# Side-chain substitutions in a minibinder against a putative Se/S carrier protein

The target was a putative Se/S carrier protein-like domain-containing protein from Tissierellia.

Target sequence: MENFYCVVTFHVTQHALIFEKFMNNKGIPVKLMPVPRQVSSSCGTAAKVPCELEYNIKKWCIDENIPIDDFHKVENKKGNNWFSKYINK

Starting binder: GESALLNRIIDEQLDEMAASVDEFVAQVRGMKSVRAALERAFEAFDERFGDEIEAIRNAPNLSDAQIDSFDRRLDRIVTRLARRVRREIARQNQ

All structures and binding changes here were computed, not measured, with a structure prediction model scoring each variant's interface.

## Round 1

Changing binder Glu16 to Asp was predicted to be neutral. Glu16, in helix 1, had formed a salt bridge with target Lys31, whereas the shorter Asp made no lasting contact. That bridge appeared dispensable, and Glu stayed.

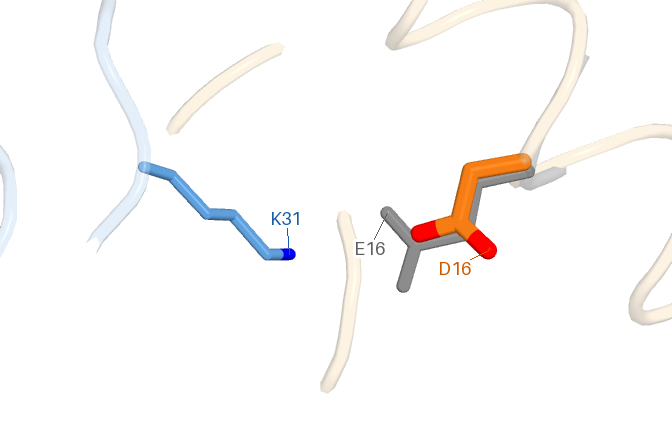
Glu16 to Asp near target Lys31, with the old side chain gray, the new one orange and target residues blue. Only one of the repeated predictions is pictured each time, with dashes for its possible hydrogen bonds; the text follows the consensus of the predictions, so the two can differ.

## Round 2

Ile56 to Val, in binder helix 2, left predicted affinity about level and was not kept. Both branched side chains rested against target Pro34, suggesting that this hydrophobic contact could spare a carbon.

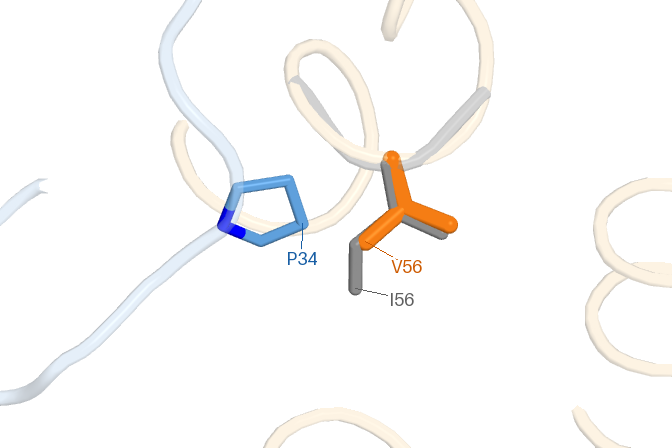
Ile56 to Val beside target Pro34.

## Round 3

Together, Glu2 to Ser, Leu6 to Gln and Asn61 to Thr scored about the same as the parent sequence. Binder Glu2 and Asn61 had hydrogen-bonded to the target's Gly44 backbone. Gln6 took over that role, giving up leucine's contact with target Pro34, while Thr61 leaned on Gly44. Gains may have offset losses, and none of the three was retained.

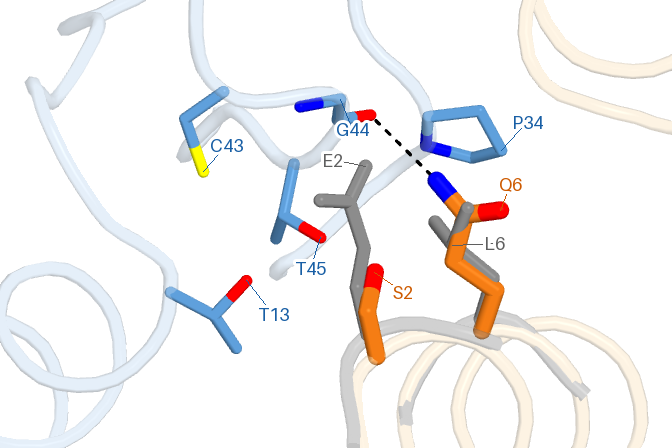
Leu6 to Gln and Glu2 to Ser near target Thr13, Pro34 and Gly44.

## Round 4

Replacing Arg35 with Met in binder helix 2 was predicted to be neutral. Met preserved the packing against target Ile87 but lost the hydrogen bond to target Asn88, implying that the bond contributed little. Arg remained.

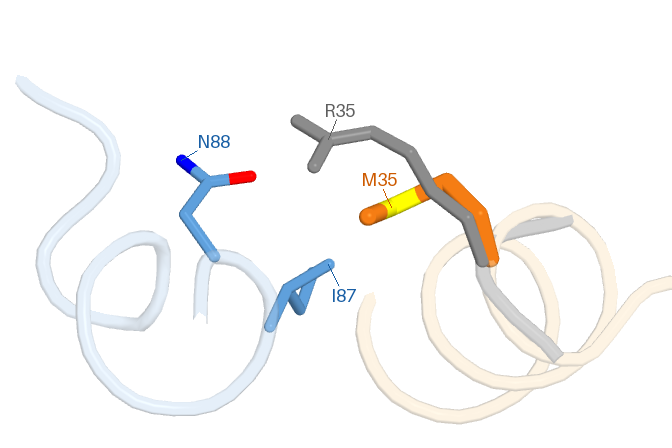
Arg35 to Met beside target Ile87 and Asn88.

## Round 5

Predicted affinity held steady with Arg86 to Gln, in binder helix 3. Arg had hydrogen-bonded to the backbone of target Tyr86, Ile87 and Lys89, whereas Gln only grazed Lys89. Bonds at the target's chain end may have been worth little, and the parent sequence stood.

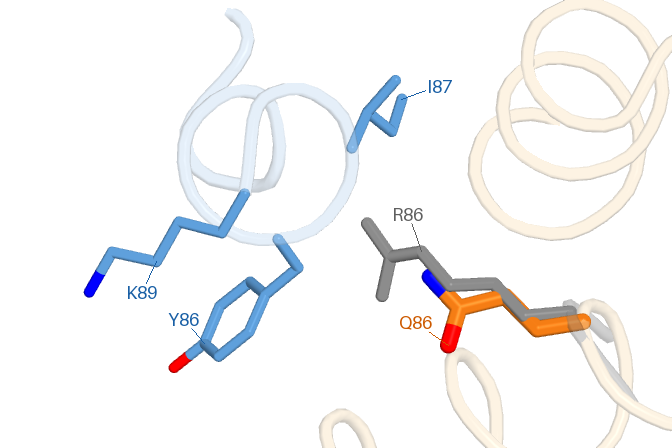
Arg86 to Gln near target Tyr86, Ile87 and Lys89.

## Round 6

Combining Glu16 to Arg, Glu39 to Leu and Asp75 to Leu made predicted affinity fall sharply, and the set was dropped. Binder Arg16 replaced the salt bridge to target Lys31 with a potentially repulsive like charge. Leu39 still touched target Ile87, while Leu75 lay against target Tyr86 without aspartate's hydrogen bond. Round 1 argued against the lost bridge as the sole cause, but no substitution could be singled out.

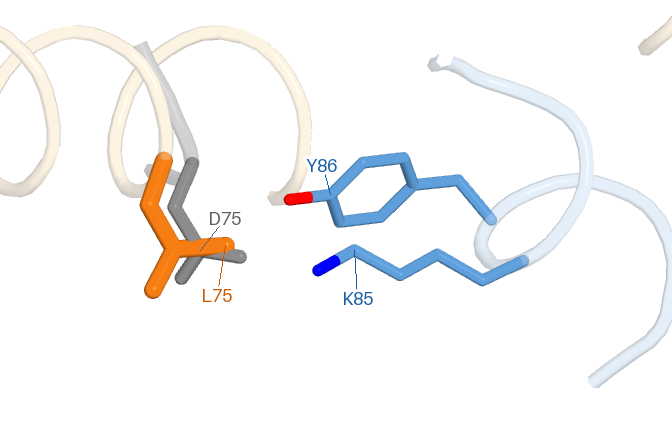
Asp75 to Leu near target Lys85 and Tyr86.

## Round 7

Glu52 to Leu, in binder helix 2, was inferior by the score and was discarded. Glu had formed salt bridges with target Lys31 and Lys48, whereas Leu merely brushed target Met33. These two strand lysines probably needed a negative partner, which leucine could not supply.

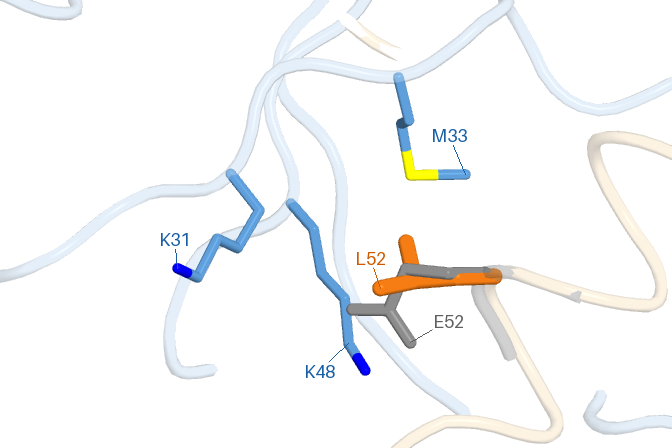
Glu52 to Leu near target Lys31, Met33 and Lys48.

## Round 8

With Glu12 to Arg, in binder helix 1, predicted affinity rose. Glu had made no stable contact, but Arg formed a salt bridge with target Glu20, plausibly turning repulsion into attraction. Binder Glu2 also gained a hydrogen bond to the target's Thr13 backbone, and binder Ile10 reached target Pro34. This variant became the parent sequence.

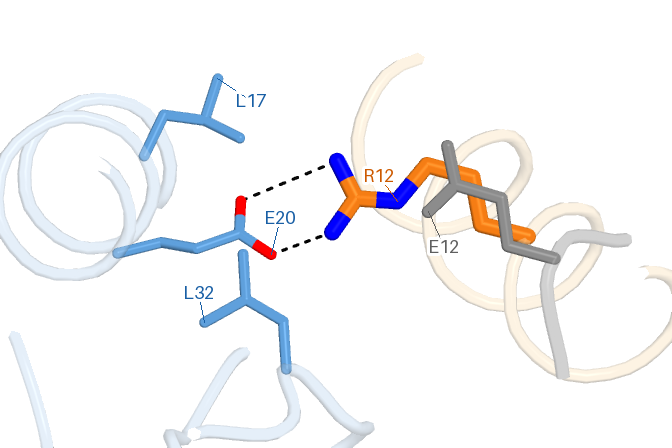
Glu12 to Arg near target Leu17, Glu20 and Leu32.

## Round 9

The combination of Glu2 to Arg, Asp51 to Ile and Ile56 to Tyr was predicted to be deleterious. Binder Arg2 lost glutamate's hydrogen bonds to target Thr13, and Ile51 traded a salt bridge with target Lys48 for broader packing. Tyr56 stayed on target Pro34, but binder Leu6 and Ile10 lost contact with it. This round alone could not apportion the cost, and all three were set aside.

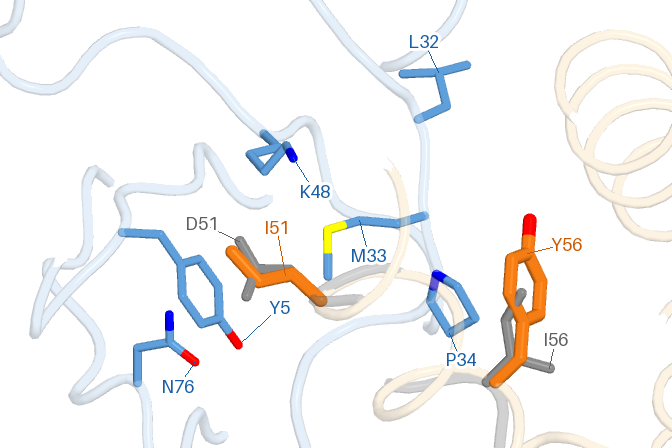
Asp51 to Ile and Ile56 to Tyr near target Tyr5, Met33, Pro34 and Lys48.

## Round 10

Glu16 to Asp, now alongside Arg12, was again predicted to be neutral. Binder Glu16 only skimmed target Lys31 in this parent sequence, so shortening it removed little. Glu was retained.

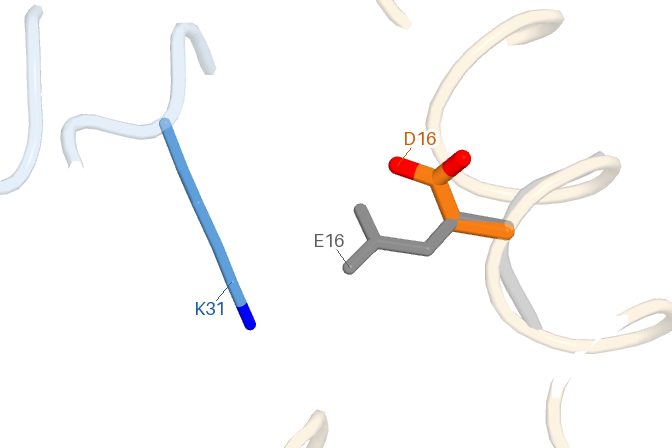
Glu16 to Asp near target Lys31.

## Round 11

Predicted affinity fell when Ile9 to Ser, Ile10 to Val and Glu39 to Ala were made together. Binder Ser9 and Val10 still met target Leu32 and Pro34, respectively, but Ala39 scarcely reached target Ile87, and binder Glu2 left target Thr13. Smaller side chains may have buried less hydrophobic surface, though their individual effects were unresolved. None was carried forward.

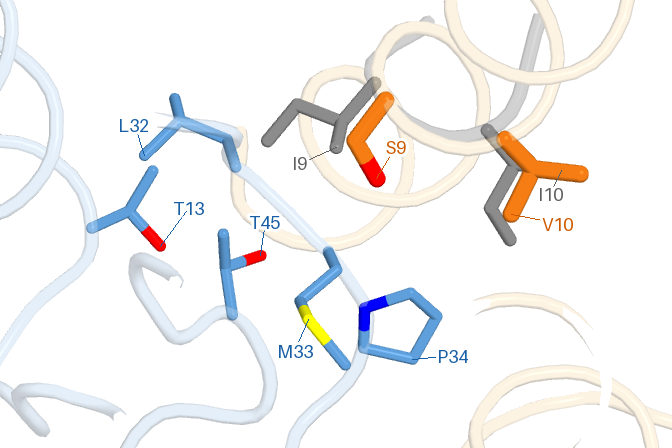
Ile9 to Ser and Ile10 to Val near target Leu32, Met33 and Pro34.

## Round 12

A variant carrying Gly1 to Ser, Glu47 to Asp and Asn61 to Ala was superior by the score and became the parent sequence. Binder positions 1 and 47 made no persistent contact before or after, and loop position 61 stayed in marginal contact with target Gly44. Nearby, binder Ala55, Ala59 and Pro60 gained packing against target Pro36, Pro34 and Arg37, respectively. The binder's loop may have settled closer, but the contacts did not reveal which substitution helped.

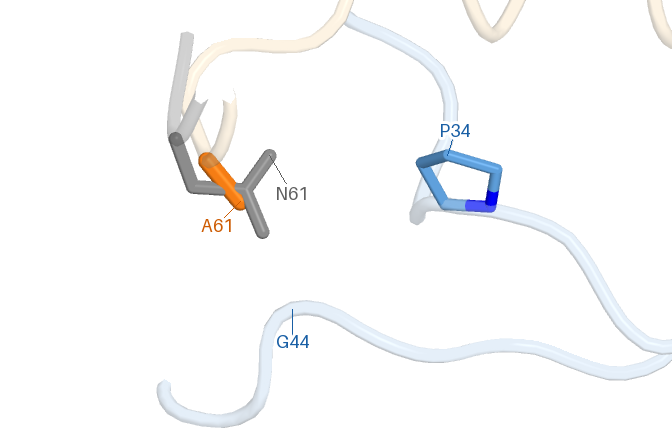
Asn61 to Ala near target Pro34 and Gly44.

## Round 13

Glu2 to Phe, Asp51 to Asn and Ala59 to Leu were jointly predicted to be strongly deleterious and were rejected. Binder Phe2 lay against target Gly44, without the hydrogen bonds to target Thr13. Asn51 exchanged the salt bridge with target Lys48 for a hydrogen bond to target Asn76. Leu59 remained on target Pro34, while binder Ile10 lost it. Missing polar contacts, crowding or both could have been responsible.

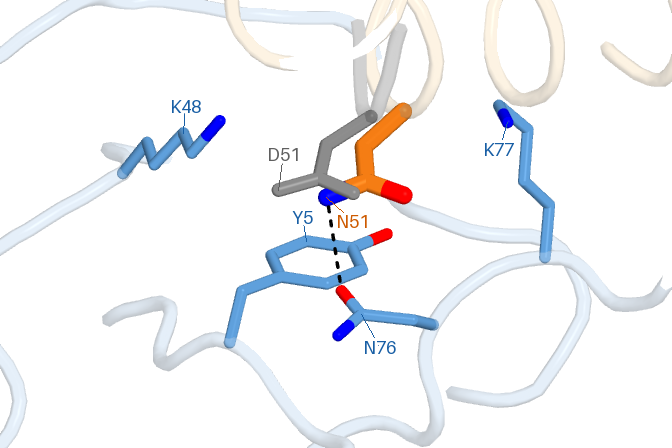
Asp51 to Asn near target Tyr5, Lys48 and Asn76.

## Round 14

On its own, Glu2 to Arg lowered predicted affinity, so Glu stayed. Binder Glu2 had packed against target Val12 and Thr13, hydrogen-bonding to the latter's backbone and side chain. Arg made only glancing contacts and, being a hydrogen-bond donor, probably could not replace the accepting carboxylate. Ser had been tolerated in round 3, but with other substitutions and before these bonds formed.

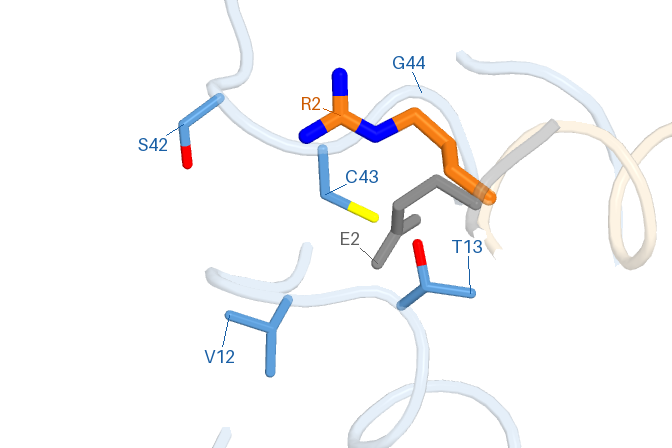
Glu2 to Arg near target Val12, Thr13, Ser42 and Gly44.

## Round 15

Ile56 to Tyr alone was inferior by the score and was not adopted. Tyr still contacted target Pro34, but binder Ile10 no longer did, and binder Gln13 lost its hydrogen bond to the target's Leu32 backbone. Since the smaller Val had been tolerated, the aromatic ring probably crowded its neighbors.

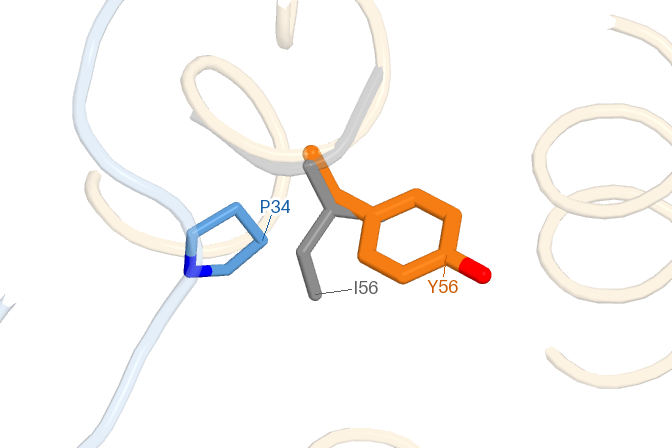
Ile56 to Tyr beside target Pro34.

## Round 16

Asp51 to Ile, by itself, was predicted to be neutral. In binder helix 2, Ile lost the salt bridge to target Lys48 but still packed against Lys48 and Tyr5, adding target Met33 and Asn76. The wider packing may have compensated, leaving the other two substitutions as likelier causes of the fall in round 9. Asp was kept.

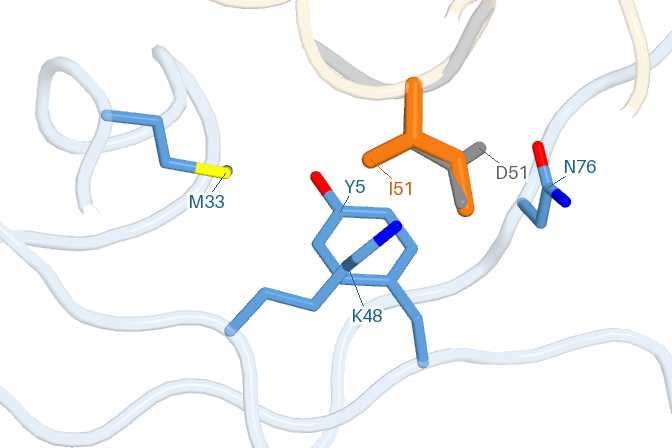
Asp51 to Ile near target Tyr5, Met33, Lys48 and Asn76.

## The final design and what the target favors

The best design by the score came from round 12. It carried Gly1 to Ser, Glu12 to Arg, Glu47 to Asp and Asn61 to Ala, and its interface was predicted with confidence.

Final binder: SESALLNRIIDRQLDEMAASVDEFVAQVRGMKSVRAALERAFEAFDDRFGDEIEAIRNAPALSDAQIDSFDRRLDRIVTRLARRVRREIARQNQ

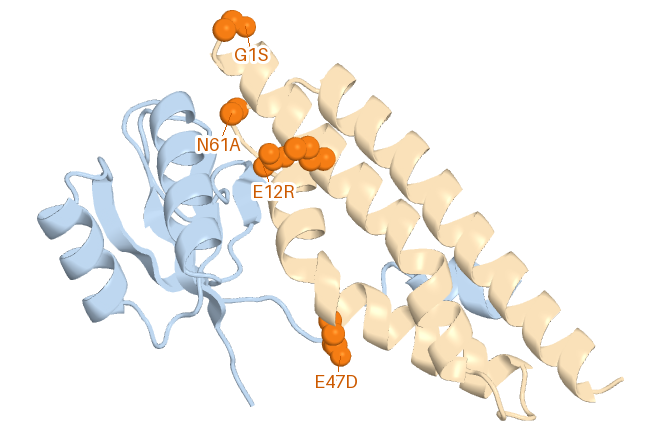
The final complex, with the target pale blue, the binder pale orange and side chains differing from the start as orange spheres.

The predictions favored three polar anchors on the binder: Arg12 opposite target Glu20, Glu52 between target Lys31 and Lys48, and Glu2 accepting hydrogen bonds from target Thr13. Around target Leu32 and Pro34, they favored aliphatic side chains at binder positions 9, 10 and 56, although only position 56 was varied alone. Binder Leu38, Phe42, Phe45, Ile53 and Val78 covered the hydrophobic patch of target Trp82, Phe83, Tyr86 and Ile87, but were never substituted.

Binder positions 16, 35, 51 and 86 each gave up a polar contact without a clear predicted cost. The predictions disfavored Arg at position 2, Leu at 52 and a bulky Tyr at 56. They also argued against the combinations in rounds 6, 11 and 13, without identifying the substitutions responsible.